The target is a response regulatory domain-containing protein from Aquimarina, and the sequence used here may cover just one of its domains.

Target sequence: MKNPLKHILLVDDSPATNFFNETVIKKCDLTQNISVALNGAEALTFFDETKSTLSTPEIIFLDINMPIMNGWEFLDNYKKLNIKNSIVILMIGSNLQPNDKEKLKNYHFIKGDSQKMLNKEFLYNIVNEHFDL

The starting design, a 72-residue minibinder: MSEVQRKVLEALEKYEREARAAKAAGESLDRIQDEFLDVARELYQETLRELGPEAAYRALIRFVEAYKRMSQ

Co-folded model of the target and the binder:
Amino acid sequence: MKNPLKHILLVDDSPATNFFNETVIKKCDLTQNISVALNGAEALTFFDETKSTLSTPEIIFLDINMPIMNGWEFLDNYKKLNIKNSIVILMIGSNLQPNDKEKLKNYHFIKGDSQKMLNKEFLYNIVNEHFDL
Amino acid sequence: MSEVQRKVLEALEKYEREARAAKAAGESLDRIQDEFLDVARELYQETLRELGPEAAYRALIRFVEAYKRMSQ
């Protein structure tokens, strides 16, 4: 099925990284819509029915290290929303410290991590693993 | 000149020619886009190894901006 998902959200403060990852996702034909947020506050608006006309994002690719509202701050606010049918994938540039690994246990909706530059194989694997298609 | 820098310059020259030809013929840019993604990933990875993440992001920004100008 072409574009089996409705909405993927990219959350990263780098427009070039977002452009690259958006292009990769488009070429996989996995989703009907892709949205980009440059910080955690922008990202949260996609879960507010008064601010977004798109369906709730089903996958959120999240950069932990962002200005304004970093990824940990986003996760705490997102957790309060209790979204049922969405997963978060952490975009990790180089290091995830042992303390950070322990913190991840507090967020049941985090289903994996990836390098900052997505690839097609990873995307297909995530979708196949977490969505019944 | 580094091998990656050479590849980037060659890719940009190729993209300008092929994007113009594809646009004039009403053809898809998919092949050009695939090559862009491969070169961008290689540029990022090489620069990351040699100079660290900030330099890698800056190099990626410059290449993406050049690609976008040429693919319009």
């Amino acid at each position: 099925m072409k574009n089996p998902l409705k909405h993927i959200l990219l959350v990263d403060d780098s427009p070039a990284t977002n452009f690259f990852n958006e292009t990769v996702i488009k070429k996989c034909d996995l989703t009907q819509n892709i949205s980009v947020a440059l910080n955690g506050a922008e990202a949260l608006t996609f879960f507010d029915e008064t601010k977004s006309t798109l369906s709730t994002p089903e996958i959120i690719f999240l950069d932990i290290n962002m200005p304004i509202m970093n990824g940990w701050e986003f996760l705490d606010n997102y957790k309060k929303l209790n979204i049922k049918n969405s997963i978060v994938i952490l975009m990790i540039g180089s290091n995830l410290q042992p303390n950070d690994k322990e913190k991840l246990k507090n967020y049941h909706f985090i289903k994996g991590d990836s390098q900052k530059m997505l690839n097609k194989e990873f995307l297909y694997n995530i979708v196949n693993e977490h969505f019944d298609l | 000149m580094s091998e990656v820098q050479r590849k980037v310059l060659e890719a940009l020259e190729k993209y300008e020619r092929e994007a113009r030809a594809a646009k004039a013929a009403g053809e898809s840019l998919d092949r050009i886009q695939d090559e862009f993604l491969d070169v961008a990933r290689e540029l990022y990875q090489e620069t990351l190894r040699e100079l660290g993440p900030e330099a890698a992001y800056r190099a990626l920004i410059r290449f993406v901006e050049a690609y976008k100008r040429m693919s319009q």

The target's site combines helical residues (A16, T17, F19, F20, T23, V24, K27 and K120) with loop residues (S14 and the stretch from Q115 to N119). The binder meets it with its second and third helices. All structures here are computed models, and every binding outcome is a prediction drawn from them, with nothing measured. Each step mutates the parent, meaning the best design up to that point.

The binder's K68, on helix 3, rests against the target's F19. Is K68→V a good idea or a bad idea for binding?

A bad idea, as predicted binding drops. Valine still reaches F19, but the binder shifts. Its Y57 and I61 pick up the target's T17 and its V64 meets F20, while its F36 leaves F19 and its R41 loses both F20 and a hydrogen bond to the L118 backbone. The short, branched side chain may keep its contact only at the expense of the fit along helix 2.

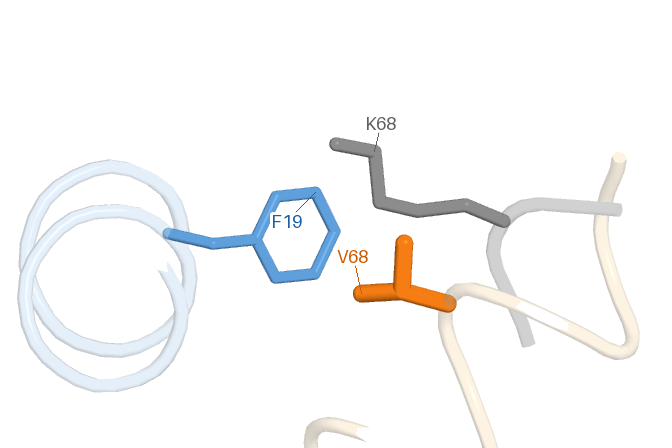
K68→V beside the target's F19, with the old side chain in gray, the new one in orange and target residues in blue. These views use one predicted model apiece and draw its polar contacts as dashes; the description keeps to bonds found in a majority of the models.

The binder's L37, on helix 2, nestles among the target's F20, T23, V24 and K27. After L37→N, how well does this binder bind?

Probably far less well than before. The modelled complex has no reliable arrangement, so new contacts cannot be read. Asparagine is close to leucine in size but polar, and this largely greasy patch likely offers its amide little in return for shedding water.

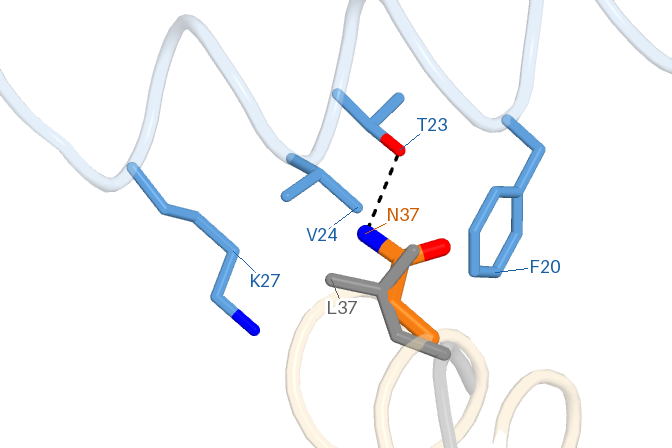
L37→N with the target's F20, T23, V24 and K27.

Back at the binder's K68, which leans on the target's F19, does K68→W make the binder stick better?

No, it is predicted to make binding much worse, and the binder's placement becomes uncertain. Pairing one aromatic ring with another sounds attractive, but a bulky indole may not fit where a slender, flexible lysine does.

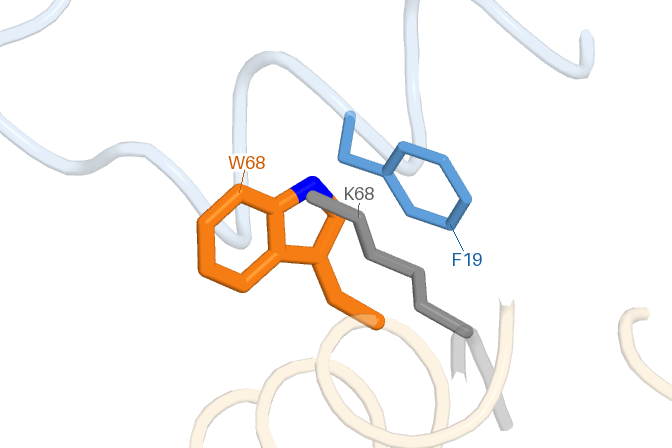
K68→W next to the target's F19.

The binder's Q45, on helix 2, has no lasting contact with the target, while its Y57, on helix 3, lies against the target's K116 and hydrogen-bonds to it. What is the binding consequence of Q45→E with Y57→M?

Enhanced binding is predicted, and this variant becomes the parent. E45 likewise finds no lasting partner. M57 gives up the hydrogen bond, stays against K116 and adds the target's S14. Flexible methionine may settle between these loops more easily than a ring, but the mutations come together, so neither can take the credit.

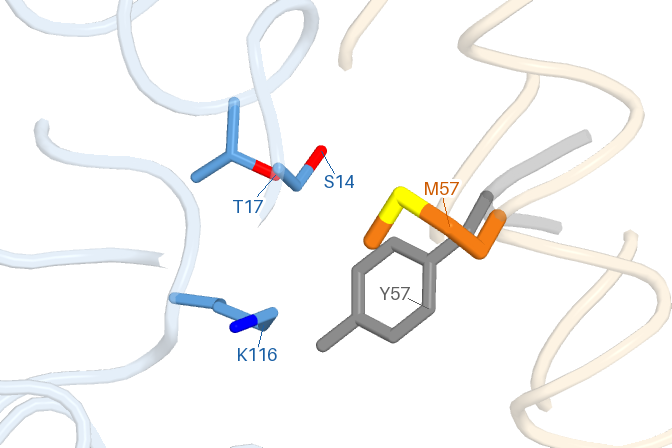
Y57→M with the target's S14, T17 and K116.

In this parent, the binder's L37 touches the target's F20, T23 and V24. Its R41, one helical turn along, touches F20 and N119 and hydrogen-bonds to the L118 backbone. Does L37→A with R41→E leave affinity intact?

No, predicted affinity falls sharply, and no dependable binding position emerges. Alanine removes most of a hydrophobic side chain, while glutamate reverses a charge and cannot donate arginine's hydrogen bond. Either could be responsible.

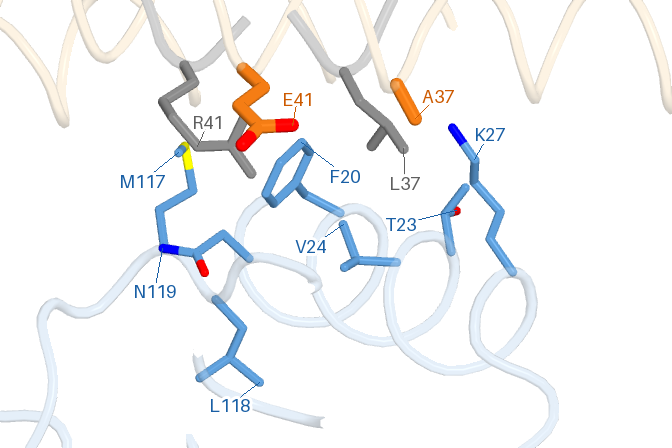
L37→A and R41→E with the target's F20, T23, V24, K27 and M117 to N119.

The binder's F36, on helix 2, sits against the target's F19. Is F36→L a good or a bad move?

A very bad one in the prediction, which leaves the docking in doubt. Leucine is hydrophobic too, so greasiness alone seems insufficient. The larger, flat ring may be needed to meet F19 or to brace the binder's own helices.

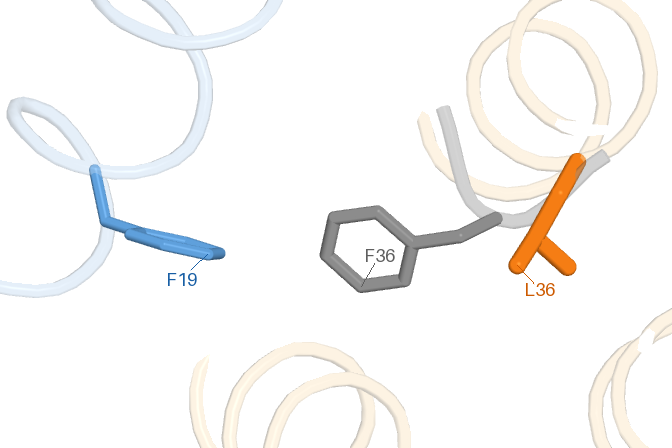
F36→L near the target's F19.

The binder's L37 still covers the target's F20, T23 and V24, and its R41 reaches F20, L118 and N119. How well does it bind after L37→Y with R41→I?

Probably much less well. Y37 now meets F19 and T23, and I41 meets T23 and K27, so both have left F20. The binder's L60 picks up F20, while its M57 loses S14 and K116. Helix 2 appears to slide across the site, perhaps pushed by the larger ring or released by the loss of arginine's hold on the loop.

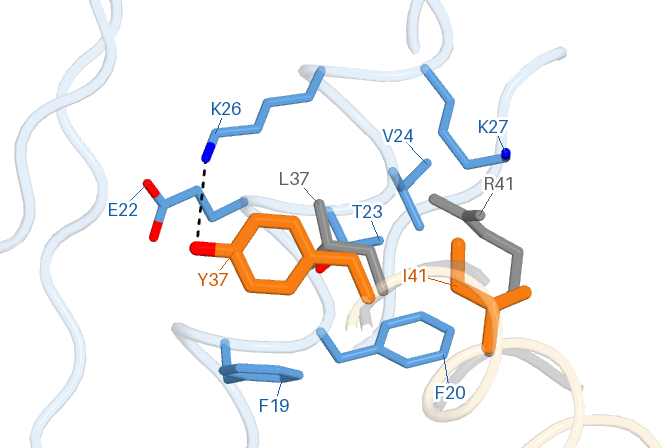
L37→Y and R41→I, with the old binder laid onto the new pose, near the target's F19, F20, T23 and K27.

The binder's Y44, on helix 2, presses against the target's M117. Does Y44→L help the binder stick?

Yes, it greatly improves predicted binding, and the variant is the new parent. L44 keeps the M117 contact. The binder's R41 now touches M117 as well, and its L60 gains T17 and F20. Some contacts go: F36 with the target's F19, L37 with V24, and M57 with S14. The likely explanation is that a compact aliphatic side chain suits methionine and lets neighboring residues close in on the target.

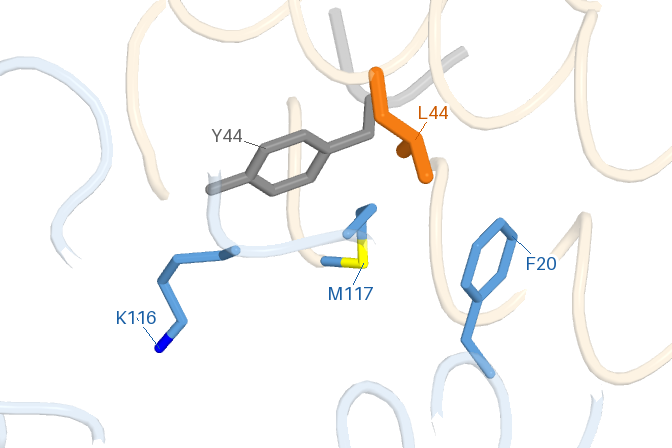
Y44→L with the target's F20, K116 and M117.

In the new parent, the binder's K68 still lies along the target's F19. What does K68→F do to binding?

Reduced binding is predicted. F68 makes no consistent contact with the target. Valine, tryptophan and phenylalanine all fall short here, which suggests that lysine's flexible reach, and possibly its charged tip, serves better than added hydrophobicity.

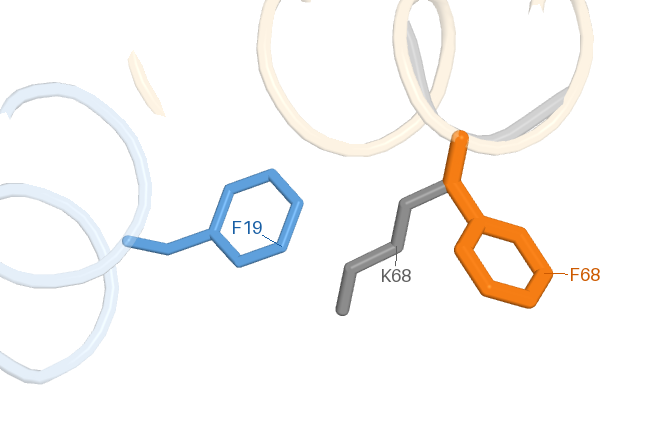
K68→F beside the target's F19.

The binder's M57 now only grazes the target's S14 and T17. Does M57→E leave affinity intact?

Yes, predicted affinity is about the same, and the parent is kept. E57 forms a hydrogen bond to S14. At the rim of the interface, such a bond probably just replaces bonds to water and brings little net gain.

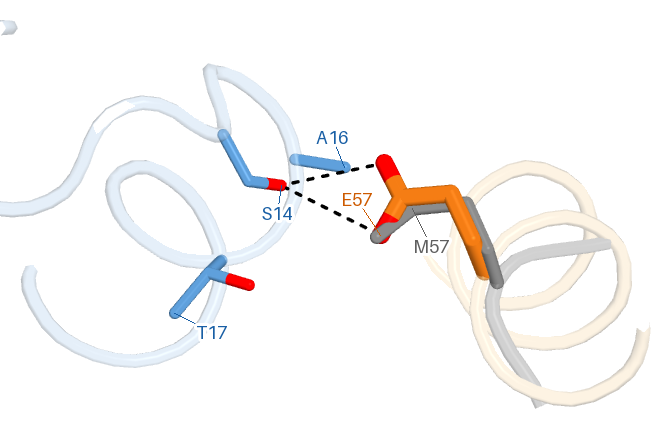
M57→E with the target's S14, A16 and T17.

The binder's Q5, on helix 1, has no regular contact with the target, and its M57 brushes S14 and T17. Is Q5→E together with M57→E a good idea or a bad one?

Neither, really. Predicted binding holds steady and the parent stays. E57 again hydrogen-bonds to S14, and E5 remains uninvolved. Since M57→E alone gives the same outcome, the added charge on helix 1 seems to matter little.

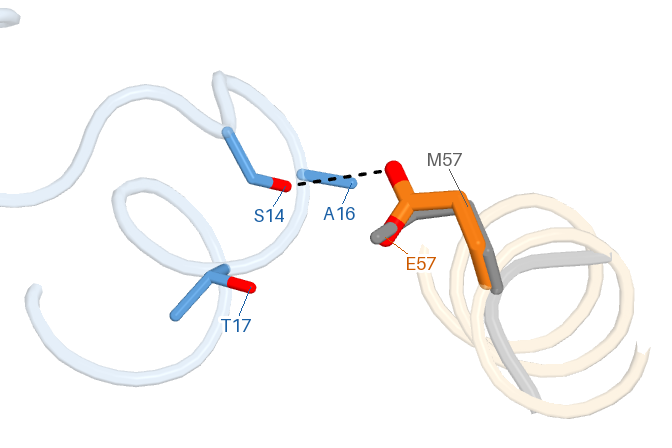
M57→E, from the variant that also carries Q5→E, with the target's S14, A16 and T17.

The binder's L44 touches the target's M117, and its E45 has come to rest against Q115. After L44→W with E45→H, how well does it bind?

Probably far less well than the parent. W44 contacts K116 and M117, and H45 stays on Q115 and adds a hydrogen bond. The binder's Q33 gains contact with T23 and K27, and its F36 regains F19. However, R41 loses M117 and L60 loses T17 and F20, the very contacts that arrived with Y44→L. A large ring at 44 may prop the surfaces apart, though the histidine could share the blame.

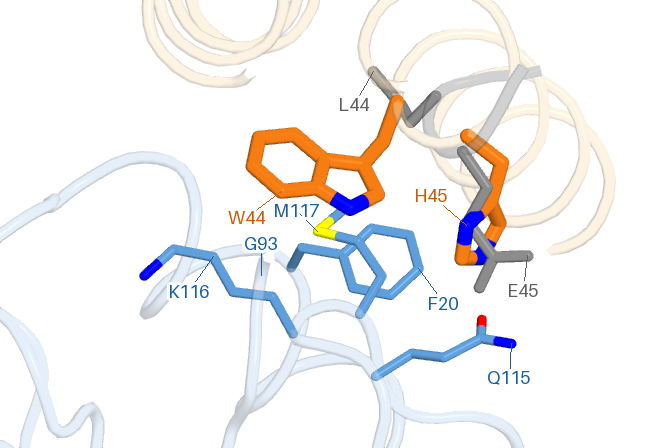
L44→W and E45→H with the target's F20, Q115, K116 and M117.

On helix 2, the binder's D30 forms a salt bridge with the target's K27, and its A40 sits against F20. Does D30→Q with A40→Y make it stick better?

No, binding is predicted to be much worse. Neutral Q30 only skims K27, and Y40 has no stable target contact. The binder's L44 and F63 meet F20 instead. The lost charge pair and a ring too large for alanine's space are both plausible causes, and this step cannot separate them.

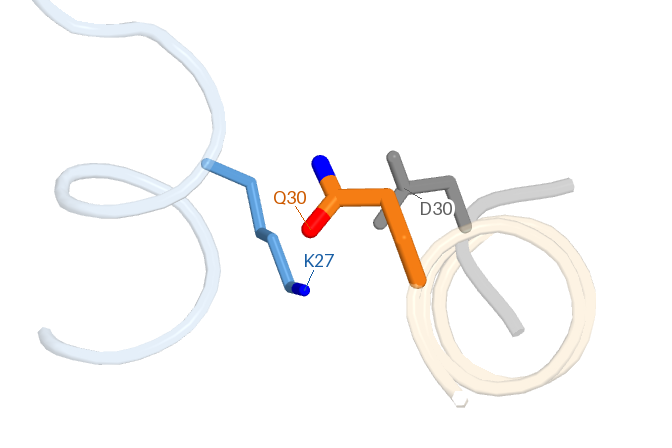
D30→Q beside the target's K27.

The binder's D34, on helix 2, makes salt bridges to the target's K27 and K120, while its R41 lies against M117 and N119. How does D34→Q with R41→N affect binding?

Greatly reduced binding is predicted, with no trustworthy placement on the target. Glutamine cannot pair with the lysines as an acid does, and asparagine may be too short to reach the loop. Their separate effects are unknown.

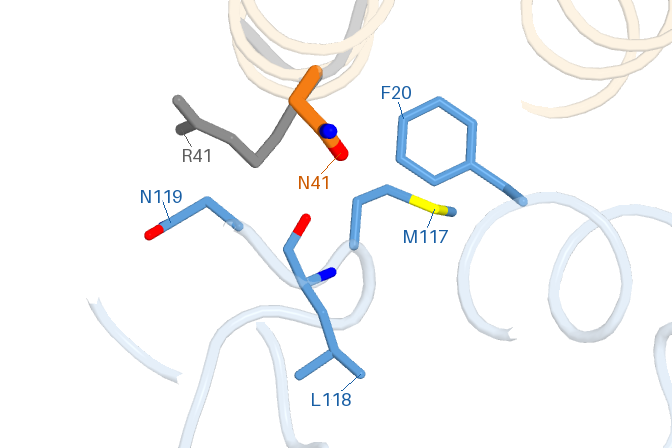
R41→N, with the variant laid onto the earlier design's pose, near the target's F20, M117, L118 and N119.

The binder's L60, on helix 3, is tucked among the target's A16, T17, F20 and M117. Does L60→Y preserve affinity?

No, predicted affinity drops steeply. Of those partners, Y60 keeps only M117. The binder's L37 regains V24, but its Y67 loses F19. Leucine seems to match a hollow that the longer, rigid tyrosine cannot enter.

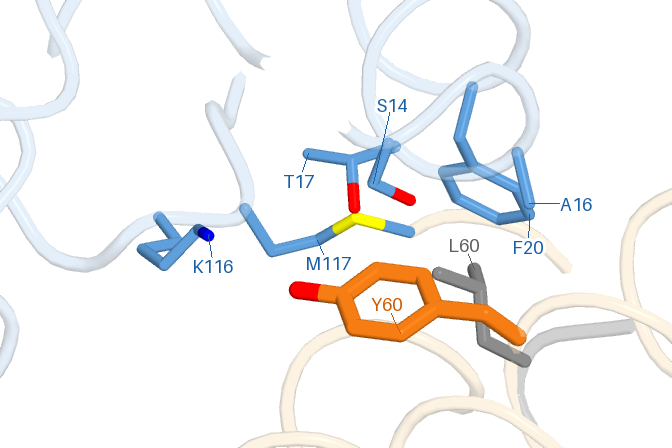
L60→Y with the target's A16, T17, F20 and M117.

The binder's R41 runs along the target's M117 and N119, and its L60 touches A16, T17, F20 and M117. Is R41→K with L60→Y good or bad for binding?

Bad, by a wide predicted margin, and the model gives no convincing docked arrangement. L60→Y is already very damaging alone, so this says little about whether lysine can stand in for arginine.

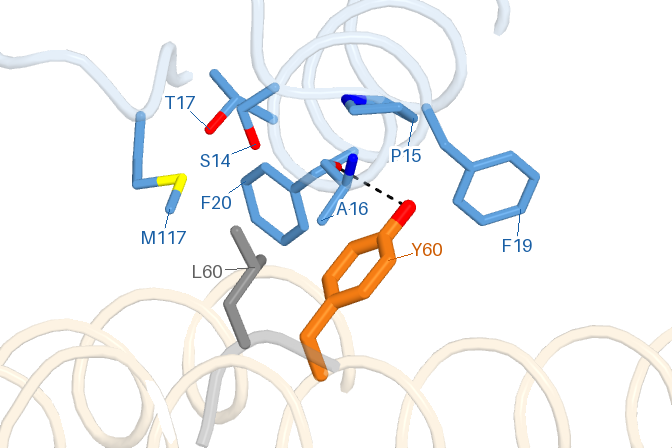
L60→Y, from the variant that also carries R41→K, with the target's A16, T17, F19, F20 and M117.

The best design overall is the parent from the Y44→L step, which also carries Q45→E and Y57→M. It is predicted to bind far better than the starting design, and its interface is modelled with confidence.

Its sequence: MSEVQRKVLEALEKYEREARAAKAAGESLDRIQDEFLDVARELLEETLRELGPEAAMRALIRFVEAYKRMSQ

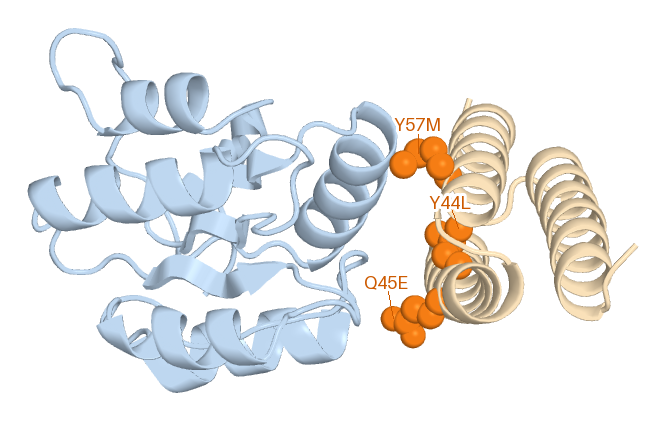
The whole final complex, with the target in pale blue, the binder in pale orange and the side chains that differ from the start as orange spheres.

So what does this target want from a binder?

The predictions favor a close hydrophobic fit around the target's F20 and M117, made by leucines at binder positions 37, 44 and 60, with a small alanine at 40. The target's F19 is covered by the binder's V64, Y67 and flexible K68. The binder's F36 is worth keeping, although it no longer touches F19 in the final model.

Around this center, the favored design sets the acidic D30 and D34 against the target's K27, with D34 also reaching K120 and Q33 hydrogen-bonding to K27. Its long R41 lies along M117 and N119. Positions 30, 34, 40 and 41 change only in paired mutations, so their individual importance is less certain. Position 57 accepts methionine or glutamate, and position 5 appears tolerant.

The predictions argue against asparagine at 37, leucine at 36, tyrosine at 60, a large ring at 44, and valine or aromatic rings at 68. Across this site, they favor side chains that fit the available space over those that merely add bulk or a hydrogen bond.